A binder for this site on the nitrogen regulatory protein P-II from Coprothermobacter had to meet two kinds of chemistry at once. The target's strands offered mostly greasy side chains, while the loops beside them presented backbone hydrogen-bonding groups, and a few charged residues bordered both.

The target sequence was: MKLFITILQEEDYRVLAERLTEKGIYHTRIAGEGGFLGGRKVVLLSAVEDDAVNTMLAIIKESCSEREETILAEAPSGFIGMSIPIPMKVHTGGAVVMILPLDQIIKV

The starting design, an 84-residue minibinder, was: DNMSIYPLSRDDKIALLSAMISFFKEQGEKELARVTRKILKAVKAGKPAKIKAKVSKKVSKLGKRILKLLIRLMKEDGIDVEVN

Co-folded model of the target and the binder:
């Protein structure tokens, strides 16, 4: 399971959130301190199953109006380093995506 | 050390850090919120900075991972955070 931290424009949030709900992908909008994030940005947290990562990236690409390139975080050429993926982002004017490993789901 | 990572804009960094402060406060993670606020102040100042912070081992596993991400992302701004 992966934690997605997505930074997007306020204008794109409604479309993105609606599509994530349609796909059953959990997401939570985080209010900035004092309810303001400056620059009309939205920060979204999502817990995404490993097999839904590509689906999530596709939804973000479609919803945020700009083309997004998925950059695979590659471990350095370590054979079996158990390398943790380095967060990689593609900024195409719409959204920035950061992906973290998530070991455990809390509860239902 | 100049790996191909797209830089976050200054506005994106501020938004991310502000959101994470709120998130940590809601989770009761006062220490993580405090460290994150120090990072935010440094980013807003626009200058290299060195931050030392004390964070107990009682903080959540997710909170630690988020903090590590934040620290890594801000290194390109010359912000060096040491947590013990």

All structures and binding outcomes described here came from computer prediction, and none was measured. Each trial changed the binder alone and was compared with the parent sequence, meaning the best design up to that point. Residues belong to the binder unless marked as the target's.

Trial 1 made the changes Asp12→Ala, Ala15→Thr and Leu16→Gly in the first helix. Asp12 had rested on target Ile7 and formed a salt bridge with target Lys41, Ala15 had met that same lysine, and Leu16 had lain against target Met98. The variant was a far poorer predicted binder, with no reliable docking position. Removing a charge pair and a hydrophobic side chain together probably cost too much, and glycine also tends to loosen helices.

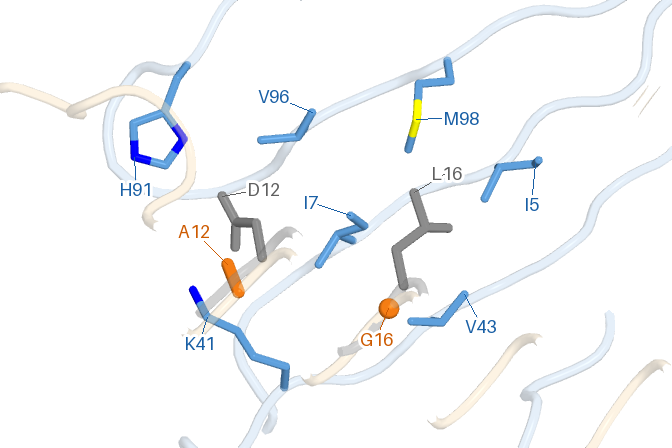
Asp12→Ala and Leu16→Gly laid onto the parent's pose near target Ile7, Lys41 and Met98, with old side chains gray, new ones orange and target residues blue. Dashes in these pictures mark polar contacts in a single prediction; the discussion ignores those that don't recur across predictions.

Trial 2 combined Ala15→Val, Ala19→Leu and Arg72→Asn. Ala15 had touched target Lys41, Ala19 in the first helix had nestled against target Ile30 and Val43, and Arg72 in the third had no lasting partner. It came out far behind in the prediction and could not be placed with confidence. Larger side chains may have held the helix away from the target.

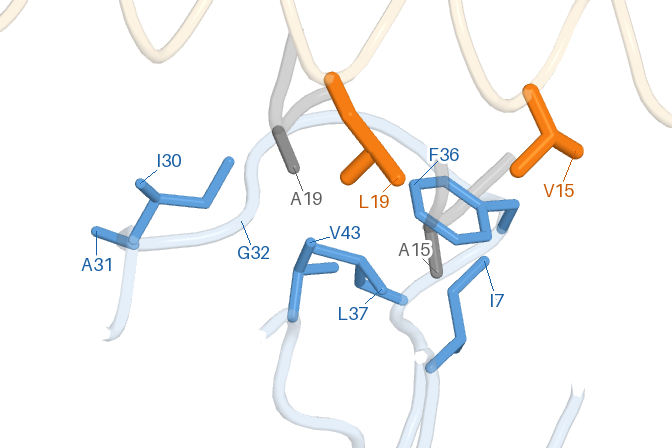
Ala19→Leu and Ala15→Val near target Ile7, Ile30 and Val43.

Trial 3 introduced Ile21→Val, Ser22→Thr and Glu26→Gln along the first helix. Ile21 had grazed target Glu33, Ser22 had hydrogen-bonded to the backbone of target Ala31 and Glu33, and Glu26 had made no steady contact. The predicted effect was positive, and this became the parent sequence. Thr22 kept both hydrogen bonds while also pressing on target Ile30 and Ala31. Val21 settled against target Glu33, and Gln26 brushed target Ile30. Elsewhere, Ser18 bonded to the backbone of target Glu33 and Leu62 reached target Leu102. Threonine plausibly helped by adding a methyl group while retaining the hydroxyl, though its contribution was not isolated.

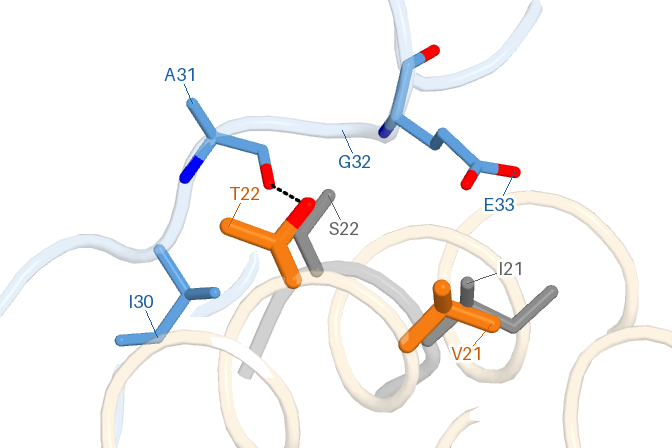
Ser22→Thr and Ile21→Val beside target Ile30, Ala31, Gly32 and Glu33.

Trial 4 tested Tyr6→Asp, Met20→Asn and Arg65→Ala. Tyr6, in the opening loop, had leaned on target Val96, and Met20 had skimmed target Val43 and Leu45. From the third helix, Arg65 had bonded to the backbone of target Pro101 and paired with target Asp103. The predicted effect was strongly negative, leaving no dependable pose. Alanine could supply neither arginine interaction, and the other changes put polar groups beside greasy surface.

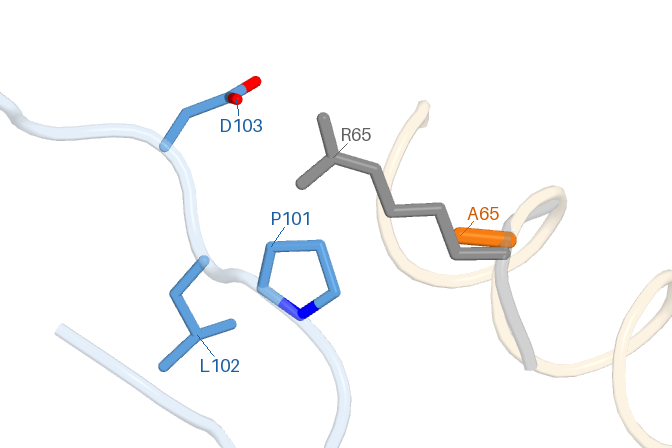
Arg65→Ala laid onto the parent's pose beside target Pro101, Leu102 and Asp103.

In trial 5 the changes were Asp12→Glu, Leu16→Val and, in the second helix, Leu40→His. Asp12 had contacted target Ile7 and Lys41, Leu16 had spanned target Ile7 and Met98, and Leu40 had grazed target Glu33. This design came out behind in the prediction. Glu12 and Val16 both met target Ile7, but the salt bridge and the methionine contact were gone, while His40 remained peripheral. Side-chain length apparently mattered even when chemical character was preserved.

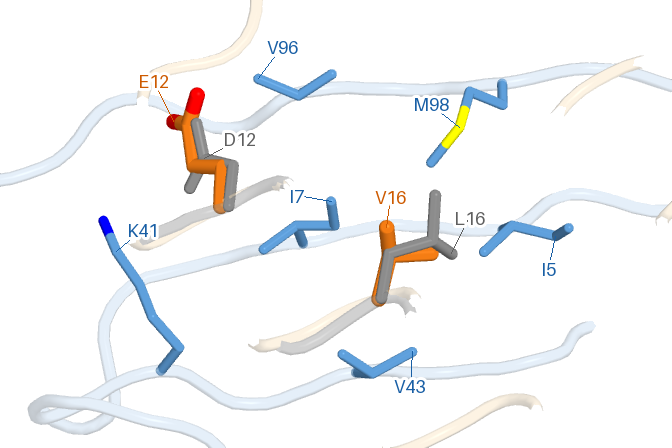
Leu16→Val and Asp12→Glu near target Ile7, Lys41 and Met98.

Trial 6 brought together Ile14→Val, Ala19→His and Arg65→Lys. Ile14 had only brushed target Leu37, Ala19 had faced target Ile30 and Val43, and Arg65 had held target Pro101 and Asp103. The result was a much poorer predicted binder with an uncertain placement. Histidine may have been too bulky, and lysine, although positive, lacks arginine's broad array of hydrogen-bond donors.

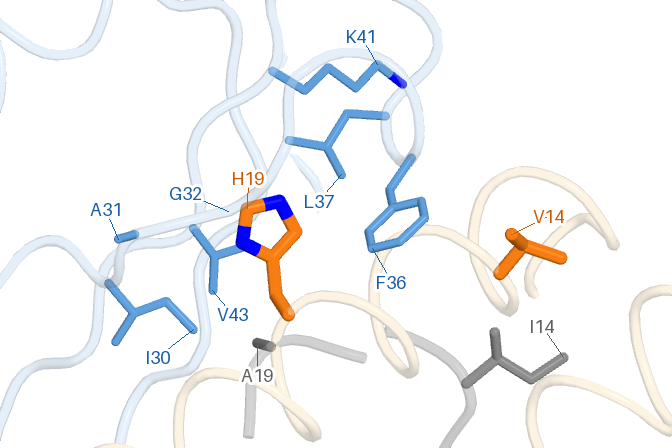
Ala19→His and Ile14→Val near target Ile30, Leu37 and Val43.

Trial 7 carried Leu8→Val, Ala19→Gly and Leu73→Glu. Leu8, in the opening loop, had covered target Val96, Ala19 had sat on target Ile30 and Val43, and Leu73 in the third helix had skimmed target Met98. In the prediction it fell far behind. All three new residues made only glancing contacts, which a few gains elsewhere did not offset. Glycine presumably left unfilled the space that alanine's methyl group had occupied.

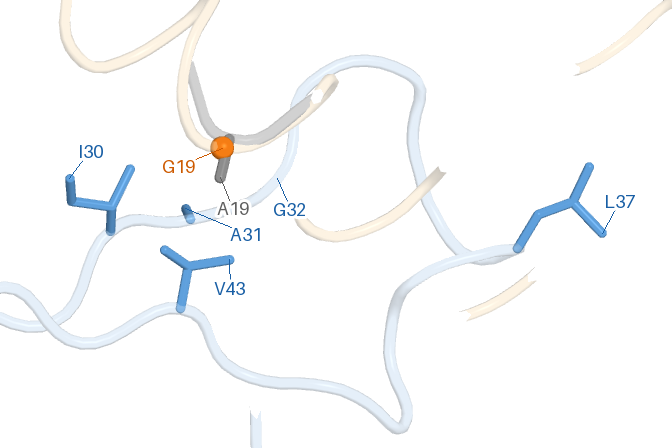
Ala19→Gly facing target Ile30, Ala31, Gly32 and Val43.

Trial 8 applied Ala15→Tyr, Thr22→Lys and Arg65→Tyr. The old residues had engaged, in turn, target Lys41, target Ile30 with the neighboring loop backbone, and target Pro101 and Asp103. The predicted effect was severely negative, and no convincing complex emerged. Crowding at position 15, loss of the threonine hydroxyl and loss of the arginine's charge were all plausible causes.

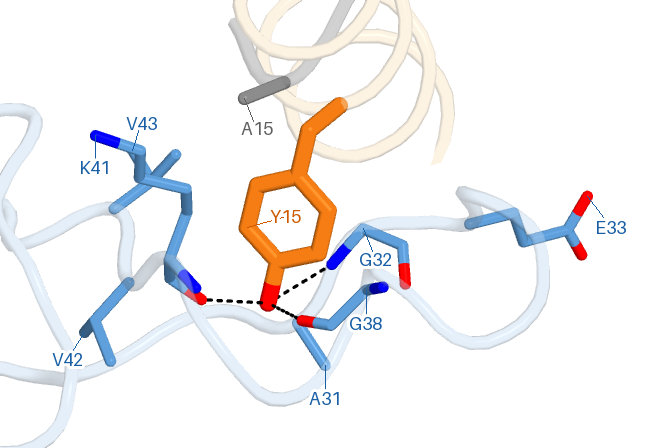
Ala15→Tyr near target Gly38, Lys41 and Val43.

Trial 9 made Ser18→Asn, Ala19→Gln and Arg37→Asn. Ser18 had hydrogen-bonded to the backbone of target Glu33 and Phe36, Ala19 had abutted target Ile30 and Val43, and Arg37 in the second helix had formed a salt bridge with target Glu33. This was a far poorer predicted binder, without a trustworthy pose. Two larger amides probably fitted badly where the helix ran close to the target, and a charge pair was removed as well.

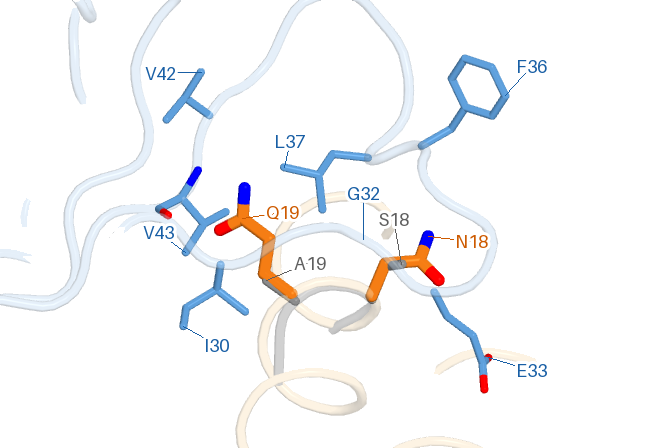
Ala19→Gln and Ser18→Asn laid onto the parent's pose near target Ile30, Glu33, Phe36 and Val43.

Trial 10 involved Asp12→Asn, Ala15→Val and Thr22→Ser. Asp12 and Ala15 had both engaged target Lys41, while Thr22 had gripped target Ile30, Ala31 and Glu33. The variant came out behind in the prediction. The binder shifted, with Val15 still against the lysine and Asn12 offering it a hydrogen bond in place of the salt bridge. Ser22 retained only its bond to target Ala31, and Lys61 parted from target Asp103. Several weakened interactions likely added up.

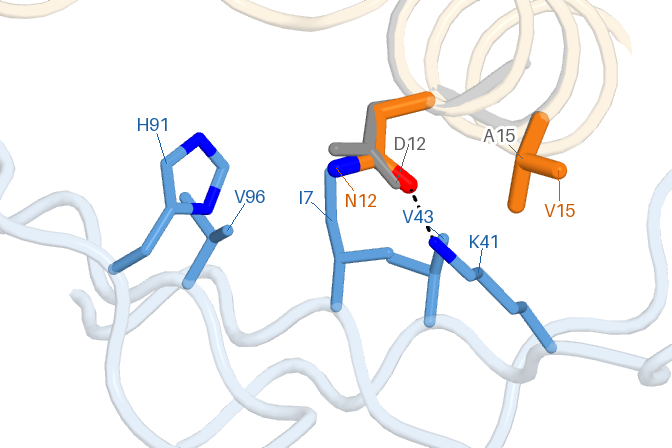
Ala15→Val and Asp12→Asn near target Ile7, Lys41 and Val43, with the old binder laid onto the new pose.

Trial 11 tried Asp1→Ile, Asp12→Trp and Leu16→Phe. Asp1 had no regular partner, Asp12 had met target Ile7 and Lys41, and Leu16 had touched target Ile7 and Met98. The predicted effect was negative. Yet Trp12 spread across a broad patch including target Ile7, Lys41 and Val96, Phe16 additionally reached target Ile5, and Ile1 grazed target Pro101. The extra contact may not have repaid the lost salt bridge.

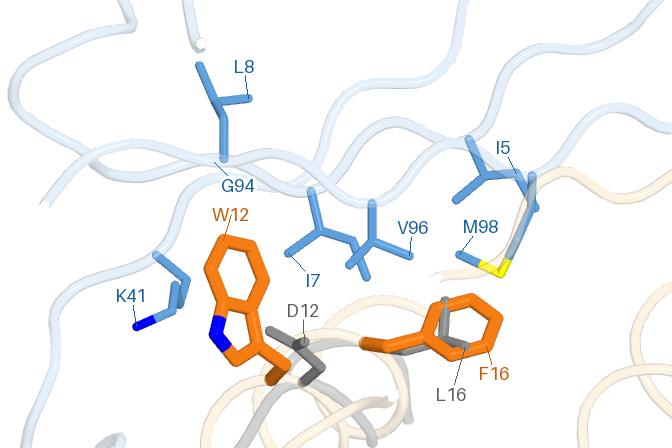
Asp12→Trp and Leu16→Phe against target Ile5, Ile7, Lys41, Val96 and Met98.

Trial 12 grouped Pro7→Ala, Ala19→Arg and Met20→Ala. Pro7 had lightly touched target Val96, and Met20 target Val43 and Leu45, whereas Ala19 had fitted against target Ile30 and Val43. The design trailed far behind in the prediction and found no settled position. A long, charged side chain in a tight hydrophobic spot was the likeliest difficulty.

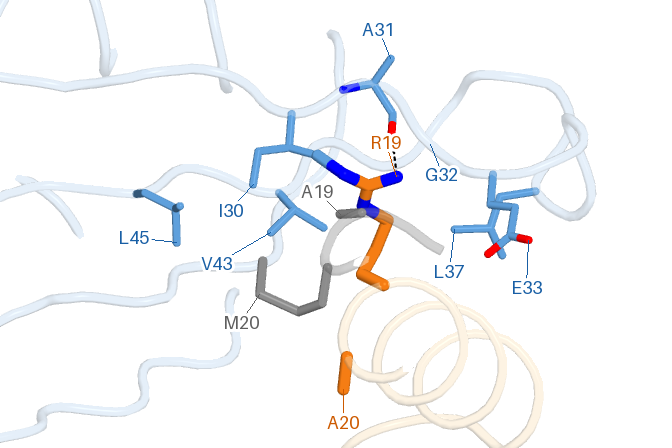
Ala19→Arg and Met20→Ala near target Ile30, Val43 and Leu45.

Trial 13 used Ser4→Tyr, Ala19→Phe and Thr22→Val. Ser4 had no steady contact, Ala19 had lain on target Ile30 and Val43, and Thr22 had both pressed on and bonded to the target's loop. Once more the predicted effect was strongly negative, with the docking unresolved. Valine mimics threonine's shape but cannot make its side-chain hydrogen bonds, and phenylalanine's failure alongside it suggested that greasiness could not excuse bulk at position 19.

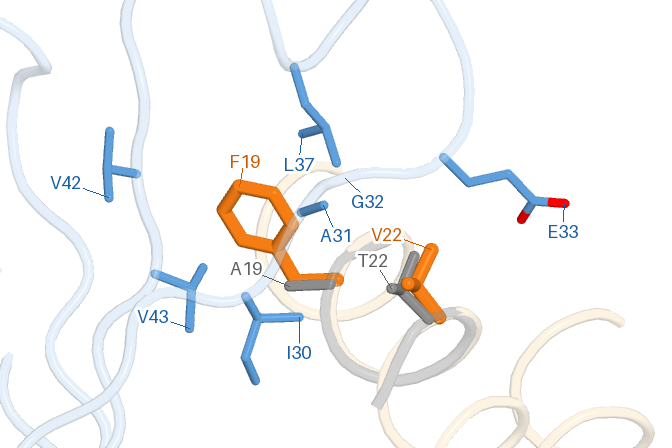
Ala19→Phe and Thr22→Val near target Ile30, Ala31, Glu33 and Val43.

Trial 14 consisted of Leu16→Phe, Val21→Ile and Lys61→Gln. Leu16 had contacted target Ile7 and Met98, Val21 had rested on target Glu33, and Lys61 in the third helix had paired with target Asp103. The variant was a poorer predicted binder. Phe16 again added target Ile5, but Ile21 lost its contact, Gln61 merely grazed the aspartate, and Leu62 left target Leu102. Those losses probably outweighed anything the ring offered.

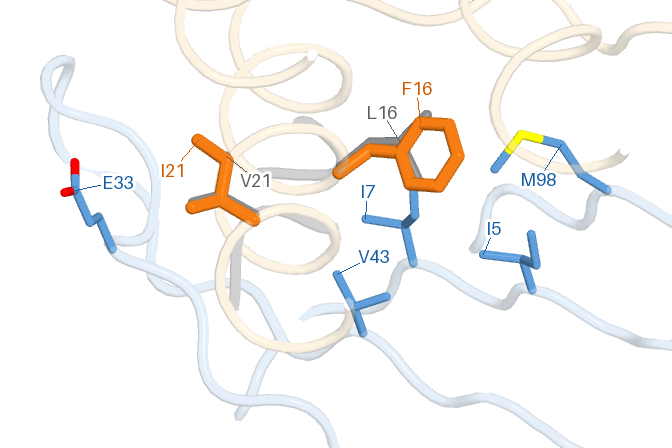
Leu16→Phe and Val21→Ile near target Ile5, Ile7, Glu33 and Met98.

Trial 15 combined Asp12→Ile, Lys61→Tyr and Leu62→Phe. Asp12 and Lys61 had formed salt bridges with target Lys41 and Asp103, respectively, and Leu62 had leaned on target Leu102. It came out far behind in the prediction, lacking any credible pose. Removing charge pairs from two different helices may have left too little to orient the binder.

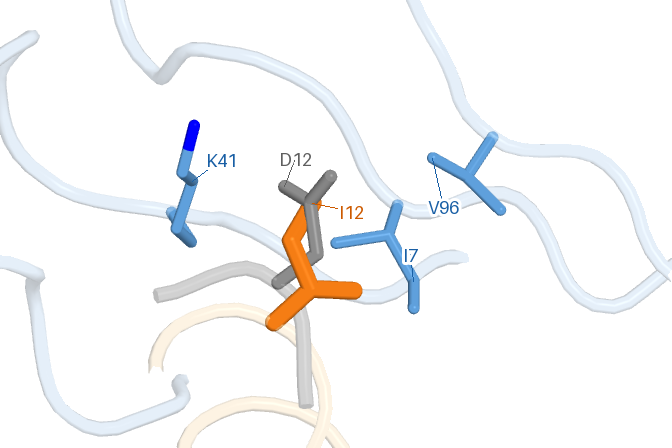
Asp12→Ile beside target Ile7, Lys41 and Val96.

Trial 16 introduced Ser4→Asp, Leu8→Gln and Leu62→Phe. Ser4 had no lasting partner, while the leucines had met target Val96 and Leu102, respectively. The predicted effect was negative. Phe62 reached target Leu3, Leu102 and Ile106, and Asp4 brushed target Val97 and Ile99, but Gln8 lost hold and the Lys61 salt bridge disappeared. Gains around the ring apparently failed to cover those losses.

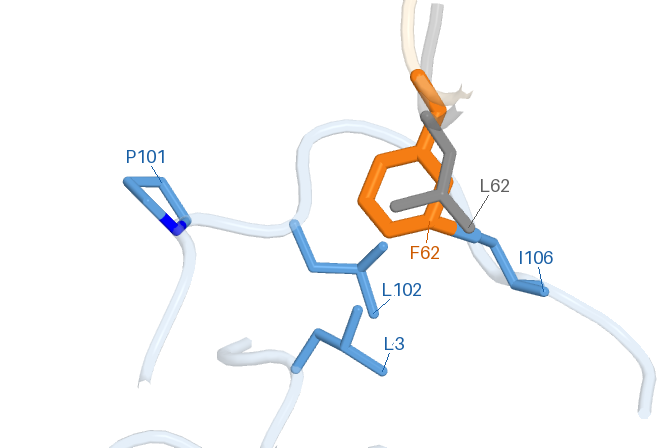
Leu62→Phe among target Leu3, Pro101, Leu102 and Ile106.

Trial 17 tested Ile5→Asp, Val21→Ile and Gln26→Met. Ile5 had made no steady contact, Val21 had touched target Glu33, and Gln26 had skimmed target Ile30. The predicted effect was essentially neutral, so the parent sequence stayed. Ile21 kept the glutamate contact this time, while Asp5 and Met26 had no regular partners. These peripheral positions seemed tolerant.

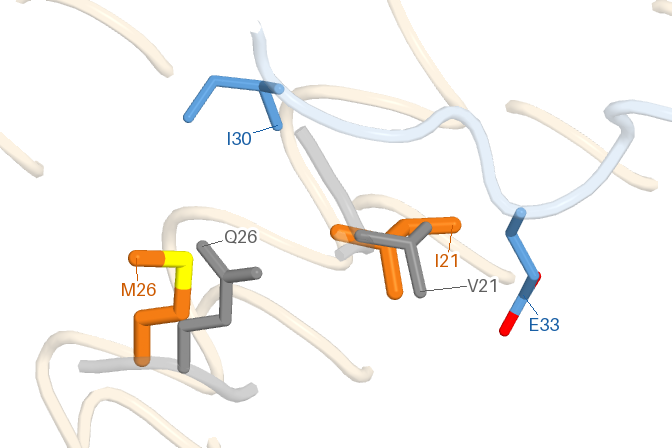
Val21→Ile and Gln26→Met near target Ile30 and Glu33.

Trial 18 made Val59→Thr in a loop, with Leu73→Asn and Lys75→Ala in the third helix. Only Leu73 had touched the target, faintly, at Met98. The variant was a better predicted binder and became the parent sequence. None of the new residues contacted the target steadily, although Ser18 gained a backbone-to-backbone hydrogen bond with target Glu33. The contacts did not readily explain the improvement, which may have been indirect.

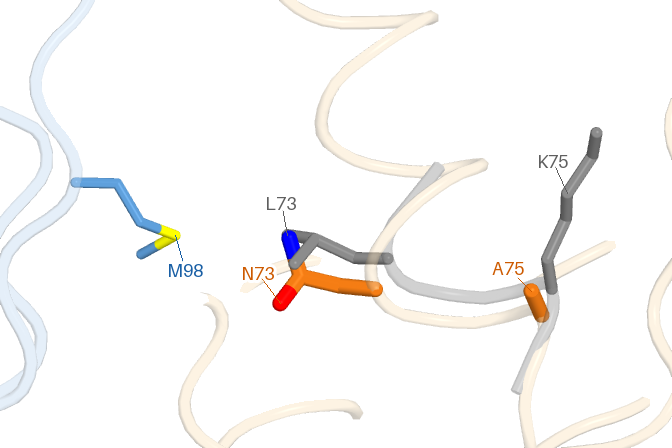
Leu73→Asn and Lys75→Ala, shown with target Met98.

Trial 19 applied Leu16→Tyr, Ile66→Met and Leu69→Phe. Leu16 had lain on target Met98. In the third helix, Ile66 had grazed target Leu3 and Leu100, and Leu69 had covered target Met98 and Leu100. The design came out far behind in the prediction. Tyr16 added target Ile5, Met66 pressed on target Leu100 and Phe69 kept both partners, but Ala15 lost target Leu37 and Ser18 lost its bond to target Phe36. Extra bulk over the strands may have eased the first helix off the loop.

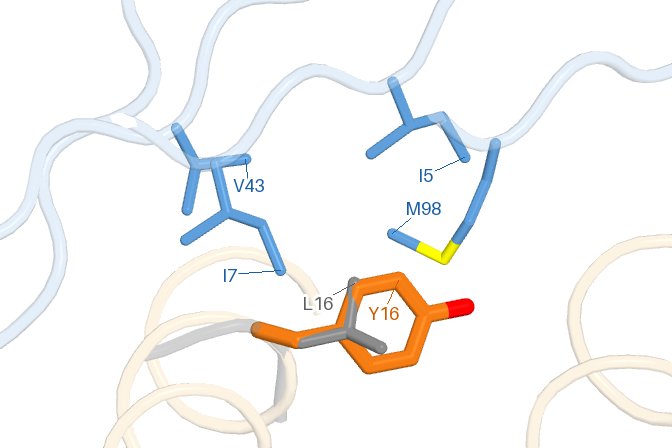
Leu16→Tyr near target Ile5, Ile7, Val43 and Met98.

The best design overall came from trial 18 and carried Ile21→Val, Ser22→Thr, Glu26→Gln, Val59→Thr, Leu73→Asn and Lys75→Ala. It was a far better predicted binder than the start, with a confidently modelled interface.

Its sequence was: DNMSIYPLSRDDKIALLSAMVTFFKQQGEKELARVTRKILKAVKAGKPAKIKAKVSKKTSKLGKRILKLLIRNMAEDGIDVEVN

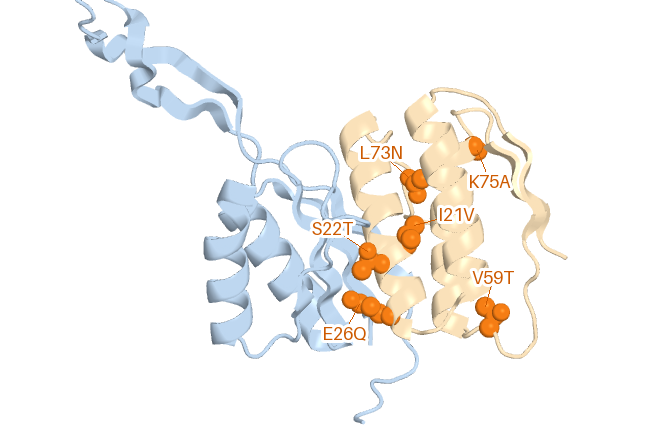
The whole final complex, with the target pale blue, the binder pale orange and side chains that differ from the start as orange spheres.

Because changes always came in groups, the lessons for single positions remained inferences. The predictions favored a first helix lying close to the target, with small residues at its center: Ala15 against target Leu37 and Lys41, and Ala19 against target Ile30 and Val43. Every variant that replaced Ala19, with a larger residue or with glycine, fared far worse. The short hydroxyl-bearing side chains of Ser18 and Thr22 suited the backbone of the target's loop from Ala31 to Phe36.

Over the strands and their edge, the predictions favored leucines, with Leu8 on target Val96, Leu16 on target Met98, Leu62 on target Leu3 and Leu102, and Leu69 on target Met98 and Leu100. Phe23 covered target Leu45. Around these lay matched charges: Asp12 for target Lys41, Arg37 for target Glu33, and Lys61 and Arg65 for target Asp103. The predictions argued against giving up those pairs, crowding or hollowing out position 19, and replacing the leucines with aromatic rings simply to touch more of the target.